Student: The target is an HhH-GPD domain-containing protein from Nanoarchaeota.

Its sequence is: MNFQFWWPVDINYHNKNNGDWRVEVIIGAILTQNTKWNLVEKNIEYLKSKNFIFRLENINDLSIDDIKVPFKLRKLETLKYLSNYILENYGNIDNFSKLEINKMREELLKIKGIGKETCDAIILYSFEKPIFIVDYYTKKFFNRFEEYDKLRIKIEKIVNDNFNEIYNLFLNKLKNMENKDLPFLSVYDLRKNISYEEKLTIIYKELHAMIDIKMKNL

The starting minibinder is: SEEEALKELKEMLKQLKDLKSPEEVKKFWKKIIEKFKDKIKVEELIFEIIRGVIKAQLEIEDKEEEKKKR

Modelled complex:
């Protein structure tokens, strides 16, 4: 696709295996820390080849040999901290998913090994709540290197101030794509009347993906 | 050609630095879209417009913050 606007997930695998696609996104977000995506993709494919069921309660069944990317001990520990935190404090991922953005962010940032970039990627791509991700490529794209939240809040304000114009640009592009080329995710059902927050989620996914694709190719 | 249109777009986007308000920026980028929508691929047009608009508005907000701190 010319604009990669979503986090890759294999929904058919999870439907078939009683898994949760949100857990695939969470695992990917932690595995990709300081790691090229192609290695993360191969690790996720490995887990699927072994019939791993992507649910929070199954993360504790992972061993160090299941992690095929750099920094594997730390990443495995982070995965287990995240799973245990959510299960112990919320019971299941659905209860956790109902948190408002600020509370969800506060909770994720308590987890050792989860920084602001990984946290916001999980919020945006796993839980589909509208938060913008300020990664290195975003900083280069705008030539801005101030503190993470300072820049994130400024960009979010600008997007909100120009909401209709920005959304209509992405909407026109998305409406011209074939169904097979549309990102999988519930907010991209453009035939439905979706909320302002869902439209912002689309904008932040599209903007983040566009920036990463263009800057990586420079 | 598309390359010539893209060069013209980038040159016009330099005018963003001279705009004083979010409303002026909104009016300007509507003009840009209308001028280039049939001359530049939509993905490249989106990229350059969003880069220019957000960058210019960040600079406007920086100037406003400096005034408030004085």
């Amino acid at each position: 696709m010319n604009f990669q606007f979503w986090w890759p997930v294999d929904i058919n695998y999870h439907n078939k295996n009683n898994g949760d696609w949100r857990v695939e996104v969470i695992i990917g977000a932690i595995l990709t820390q300081n790691t090229k995506w192609n290695l993360v993709e191969k690790n996720i494919e490995y887990l699927k080849s072994k019939n791993f069921i992507f649910r929070l309660e199954n993360i504790n069944d992972l061993s160090i040999d299941d992690i095929k990317v750099p920094f594997k001990l730390r990443k495995l520990e982070t995965l287990k901290y995240l799973s245990n935190y959510i299960l112990e404090n919320y019971g299941n991922i659905d209860n956790f998913s109902k948190l408002e953005i600020n509370k969800m962010r506060e909770e994720l940032l308590k987890i050792k090994g989860i920084g602001k970039e990984t946290c916001d990627a999980i919020i945006l791509y796993s839980f589909e709540k509208p938060i913008f991700i300020v990664d290195y490529y975003t900083k280069k794209f705008f030539n801005r290197f101030e503190e993470y939240d300072k820049l994130r809040i400024k960009i979010e304000k600008i997007v909100n101030d120009n909401f209709n114009e920005i959304y209509n640009l992405f909407l026109n592009k998305l409406k011209n794509m074939e169904n097979k080329d549309l990102p999988f995710l519930s907010v991209y059902d453009l035939r439905k009347n979706i909320s302002y927050e869902e439209k912002l989620t689309i904008i932040y996914k599209e903007l983040h993906a566009m920036i990463d694709i263009k800057m990586k190719n420079l | 050609s598309e390359e010539e249109a893209l060069k013209e777009l980038k040159e016009m986007l330099k005018q963003l630095k001279d705009l004083k308000s979010p409303e002026e920026v909104k009016k300007f980028w509507k003009k840009i879209i209308e001028k280039f929508k049939d001359k530049i691929k939509v993905e490249e047009l989106i990229f350059e417009i969003i880069r220019g608009v957000i960058k210019a508005q960040l600079e406007i907000e920086d100037k406003e913050e400096e005034k408030k701190k004085r």

All structures and outcomes here are computed predictions, untested by experiment.

What does V42E do to the starting design?

Tutor: Predicted affinity rises, and this variant becomes the current lead. Val42, in the binder's third helix, has no stable contact with the target, whereas glutamate just reaches the target's Asn172, Lys173 and Asn176. An acid plausibly suits this polar patch, though the contact is light. Elsewhere, binder Gln57 gains a hydrogen bond to target Asn162.

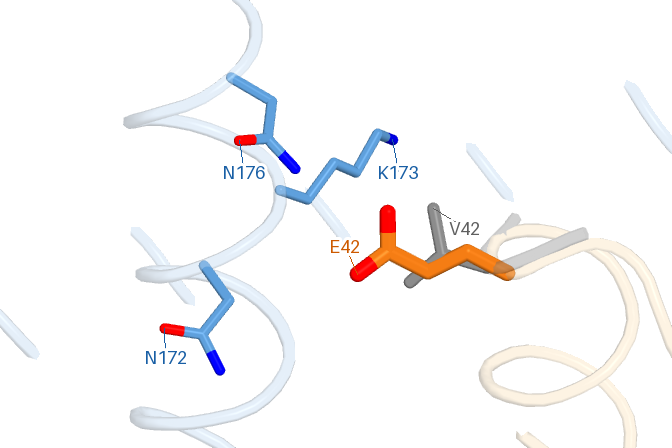
V42E beside Asn172, Lys173 and Asn176, with the old side chain gray, the new one orange and target residues blue. The close-ups each come from a single predicted structure, whose polar contacts are dashed; the description keeps to bonds found in a majority of the models.

Student: What about I50M+Q57H, in the same helix?

Tutor: The pair is predicted to strengthen binding, and both are carried forward. Met50 keeps isoleucine's contacts with target Phe170 and Leu207 and adds Ile166 and Met210. His57 still rests against target Ile158 but lacks the hydrogen bond to Asn162, and binder Trp29 loses target Ile166. Flexible methionine may fill this hydrophobic surface better, but neither substitution can be credited alone.

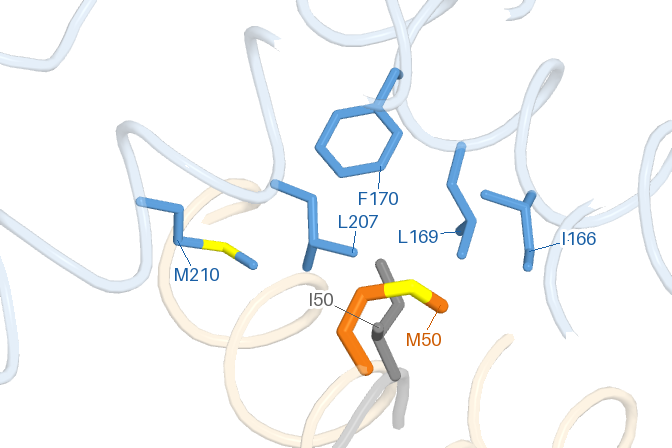
I50M among target Ile166, Leu169, Phe170, Leu207 and Met210.

Student: How does R51F fare?

Tutor: Predicted affinity falls, so Arg51 stays. Arginine lies against target Phe141, while phenylalanine also reaches Phe142, Leu207, Met210 and Ile211. Binder Glu42 loses its contact with target Lys173, but the contacts mostly grow and do not readily explain the loss.

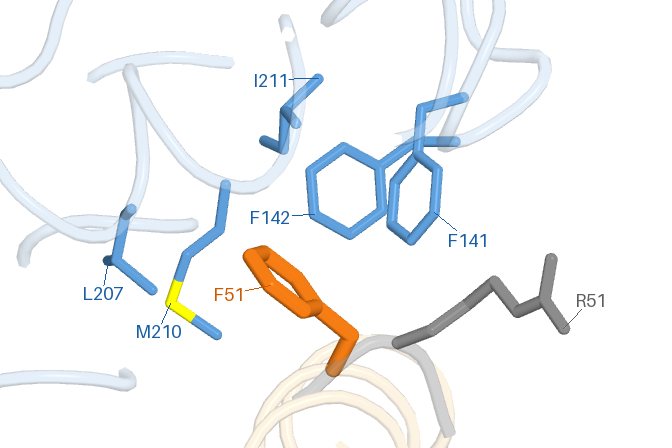
R51F with target Phe141, Phe142, Leu207, Met210 and Ile211.

Student: And I46W+M50I?

Tutor: That is a predicted loss, and the current lead stands. Trp46 retains Ile46's contacts with target Leu169, Phe170, Lys173 and Met210 and adds Leu207. Returning binder position 50 to isoleucine gives up its contacts with Phe170 and Met210. The cost could come from the bulky ring, the shorter reach at 50, or both.

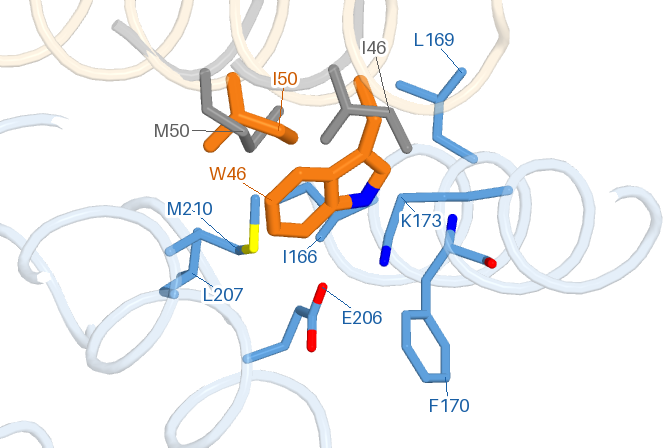
I46W+M50I near target Ile166, Leu169, Phe170, Leu207 and Met210.

Student: What happens with K30H+I46Y?

Tutor: Predicted affinity is lower, so neither is kept. In the binder's second helix, His30 replaces a salt bridge to target Glu165 with a hydrogen bond and packing. Tyr46 hydrogen-bonds to target Glu206, but both it and binder Met50 lose Phe170. A new polar bond may be poor compensation for that hydrophobic packing, although the two substitutions are not separated here.

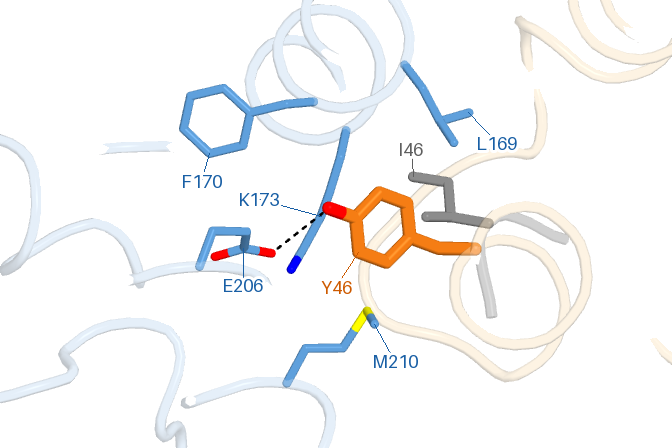
I46Y with target Leu169, Phe170, Lys173, Glu206 and Met210.

Student: What does R51K+L58F give?

Tutor: It is predicted to weaken binding and is dropped. The binder adopts a different pose. Its residue 51 leaves target Phe141 for Leu169 and a salt bridge with Glu165, while residue 58 leaves the pocket around Phe142, Leu151 and Ile158 for Asn2, Phe3, Phe170, Lys173 and Met210. With the whole binder moved, these contacts say little about local fit.

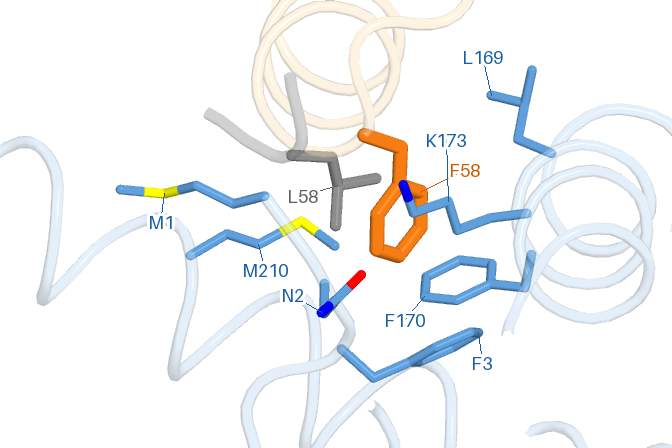
L58F near target Asn2, Phe3, Phe170, Lys173 and Met210, with the old binder laid onto the new pose.

Student: And L58F by itself?

Tutor: Predicted affinity falls here too, so Leu58 remains. Phenylalanine keeps leucine's contacts with target Phe142, Arg144, Leu151, Lys154 and Ile158 and adds Ile155. The contacts show no obvious penalty; perhaps leucine's smaller shape fits the pocket better.

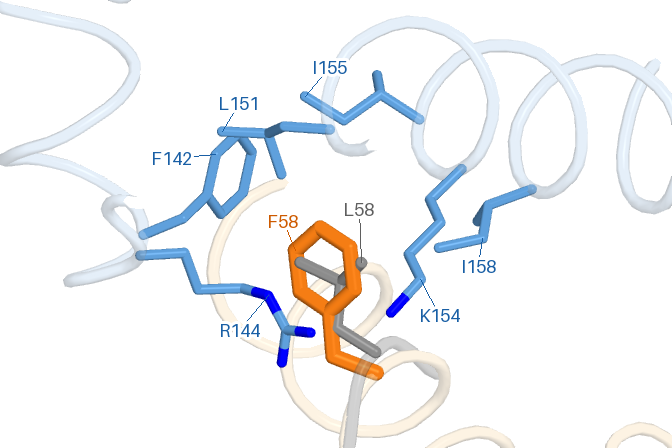
L58F among target Phe142, Arg144, Leu151, Lys154, Ile155 and Ile158.

Student: What is the effect of E43A?

Tutor: It brings a large predicted loss and is discarded. Binder Glu43 lies against target Lys173, while alanine touches Met1 instead. Binder Met50 also loses target Phe170 and Met210. The glutamate may help hold the third helix where its hydrophobic residues pack well, possibly through attraction to the lysine.

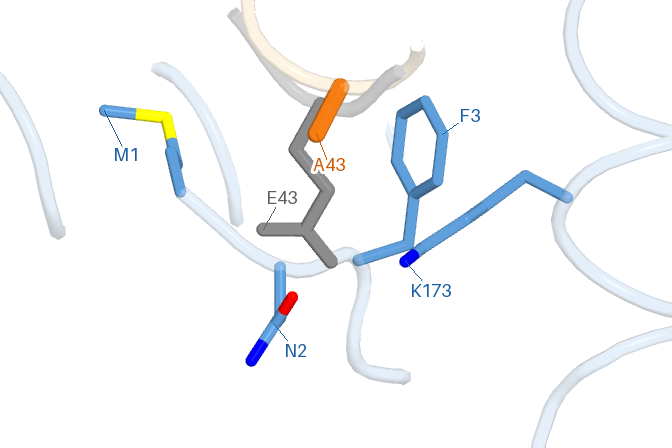
E43A with target Met1, Asn2, Phe3 and Lys173.

Student: How about D62N+E65Q?

Tutor: Predicted affinity falls sharply, and the current lead is unchanged. Toward the end of the binder's third helix, Asp62 forms salt bridges with target Arg144 and Lys154, and Glu65 with Lys154. With amides there, the binder cannot be placed reliably. Since size is largely preserved, the lost charge is the likely cause, though each acid's share is unknown.

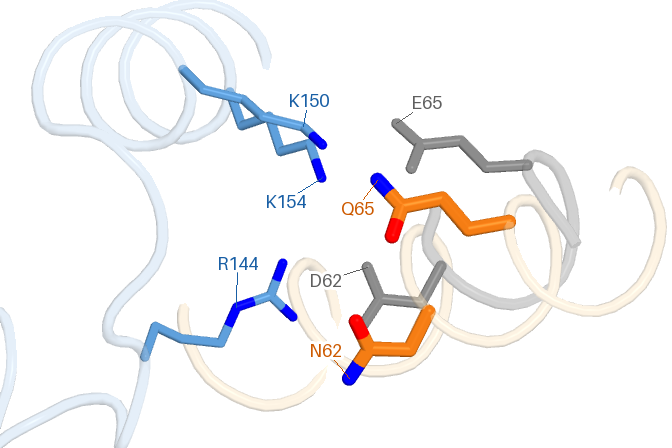
D62N+E65Q laid onto the earlier design's pose, near target Arg144, Lys150 and Lys154.

Student: What comes of V53L+K63R?

Tutor: The pair is predicted to be tolerated, with no clear gain, and is not adopted. Leu53 reaches target Asn162 and Ile166, where valine had no lasting contact, while binder position 63 stays free of the target either way. Binder Trp29 loses target Glu165, so gains and losses in packing may offset each other.

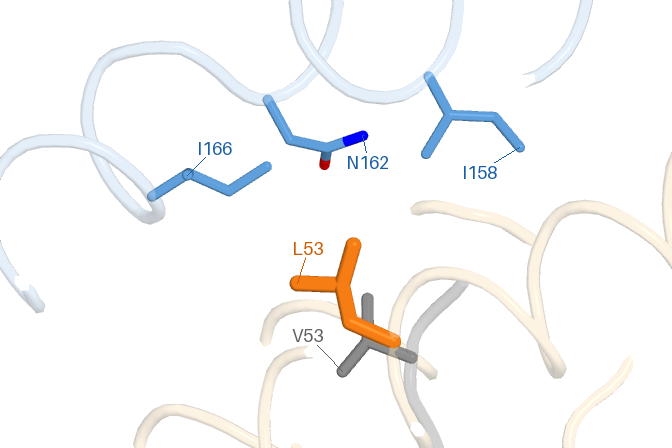
V53L beside target Ile158, Asn162 and Ile166.

Student: What does E43Y do?

Tutor: It is predicted to be damaging, so Glu43 stays. Tyrosine trades target Lys173 for Met1, Asn2 and Met210, and binder Met50 again loses Phe170. A small and a large replacement both disturb that packing, which suggests that glutamate's chemistry matters more than its size.

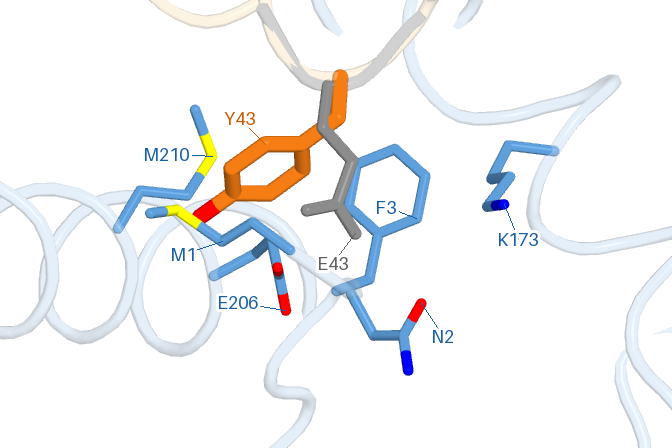
E43Y with target Met1, Asn2, Lys173 and Met210.

Student: And E61D+D62S?

Tutor: Predicted affinity is lower, and both are set aside. Binder residue 61 only shifts a glancing contact from target Lys157 to Lys154. Ser62 hydrogen-bonds to target Arg144, but aspartate's salt bridges to Arg144 and Lys154 are gone. This fits a need for negative charge at 62, without isolating it.

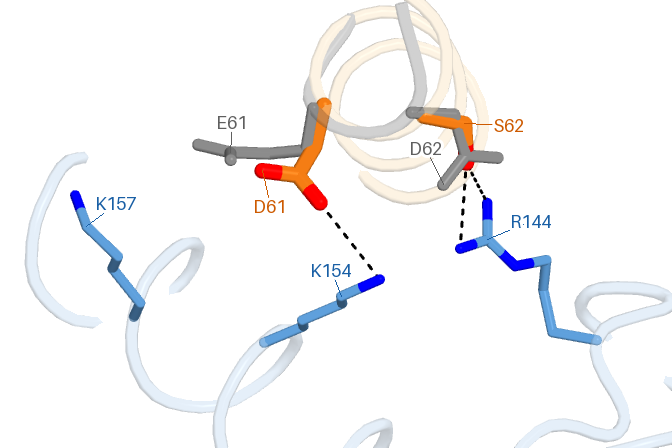
E61D+D62S near target Arg144, Lys154 and Lys157.

Student: How does K30Y compare with the current lead?

Tutor: Predicted affinity is about the same, so Lys30 is retained. Tyrosine exchanges the salt bridge to target Glu165 for a hydrogen bond and packing against that residue, and binder Trp29 regains target Ile166. This salt bridge appears replaceable.

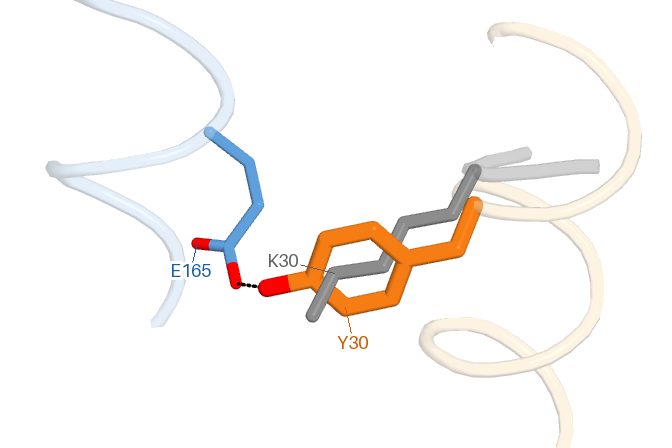
K30Y beside target Glu165.

Student: What about L45F+R51H?

Tutor: This is a predicted gain, and the variant becomes the current lead. Phe45 grazes target Leu169, where leucine made no regular contact. His51 keeps arginine's packing against target Phe141 and adds a hydrogen bond to its backbone. Binder Lys26 also bonds to the backbone of target Asp161 and Trp29 meets Ile166, while binder Lys55 loses Phe142. The new hydrogen bonds may help, but either substitution could be responsible.

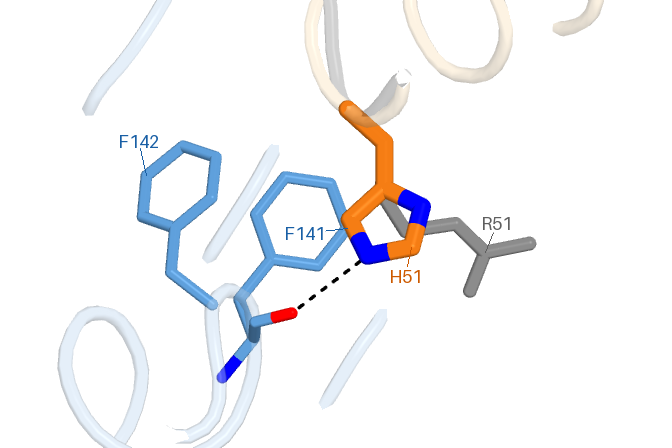
R51H with target Phe141 and Phe142.

Student: What happens with F28R, in the second helix?

Tutor: It is predicted to be advantageous and joins the current lead. Neither side chain makes a stable contact with the target, but the neighbouring binder Trp29 gains a hydrogen bond to target Asn162. The effect is presumably indirect, perhaps a small adjustment of the helix.

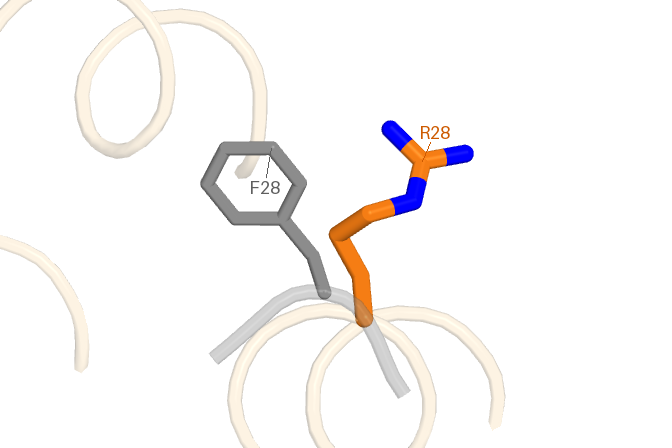
F28R, with no target residue close enough to be drawn.

Student: And E42W+E43Y?

Tutor: Together they are predicted to weaken binding, so both glutamates stay. In the current lead, Glu42 rests against target Lys173 and hydrogen-bonds to its backbone, and Glu43 brushes the same lysine. Trp42 instead meets target Leu169 and Asn172, and Tyr43 meets Met210. E43Y alone already gives a predicted loss, so the tryptophan need not be at fault.

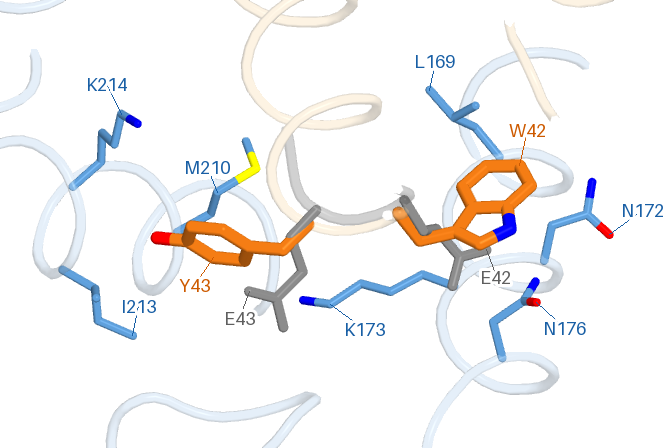
E42W+E43Y near target Leu169, Asn172, Lys173 and Met210.

Student: What does E42P do?

Tutor: Predicted affinity is essentially unchanged, and Glu42 is kept. Proline gives up the contacts with target Lys173, while binder Phe45 settles more closely against target Leu169. The glutamate's hydrogen bond therefore seems dispensable in this setting, or the added packing makes up for it.

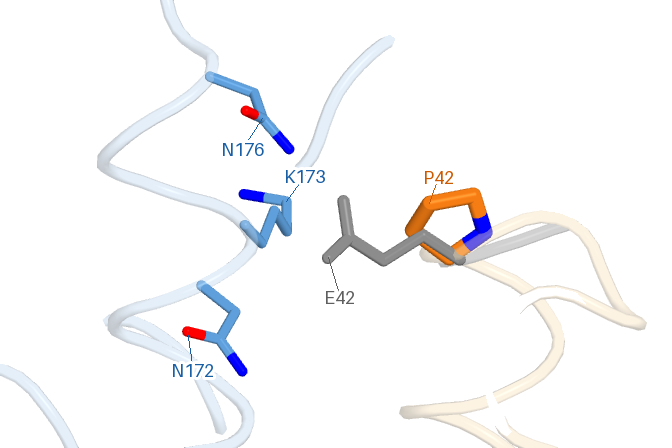
E42P beside target Asn172, Lys173 and Asn176.

Student: Which design is best overall?

Tutor: The one carrying F28R+V42E+L45F+I50M+R51H+Q57H. Its predicted affinity is far higher than the starting design's, and its interface is modelled with confidence.

Its sequence is: SEEEALKELKEMLKQLKDLKSPEEVKKRWKKIIEKFKDKIKEEEFIFEIMHGVIKAHLEIEDKEEEKKKR

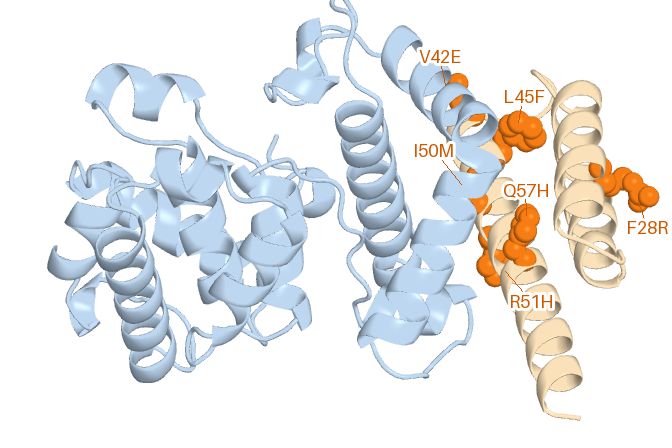
The final complex, with the target pale blue, the binder pale orange and side chains that differ from the start as orange spheres.

Student: So what does this target want from a binder?

Tutor: The predictions favor a hydrophobic face on the third helix with acids toward both ends. Binder Ile46, Phe47, Ile49 and Met50 cover the target surface formed by Phe141, Ile166, Leu169, Phe170, Leu207 and Met210, while Ile54, His57 and Leu58 gather around target Ile158. Medium-sized, nonaromatic side chains appear to suit 46, 50 and 58, and histidine at 51 offers both packing and a backbone hydrogen bond at target Phe141.

At one end, binder Glu43 sits by target Lys173 and Glu44 pairs with Lys214. At the other, binder Asp62 and Glu65 engage the target's Arg144 and Lys154 patch. The second helix adds Lys26, Trp29, Lys30 and Ile33 along the target stretch from Asp161 to Leu169. There is some freedom at binder positions 30 and 42, which accept tyrosine and proline respectively.

Above all, the predictions argue against removing the acid at 43 or neutralizing 62 and 65 together. They also disfavor phenylalanine at 51 or 58 and, less certainly, large aromatics at 46, even though these side chains touch more of the target.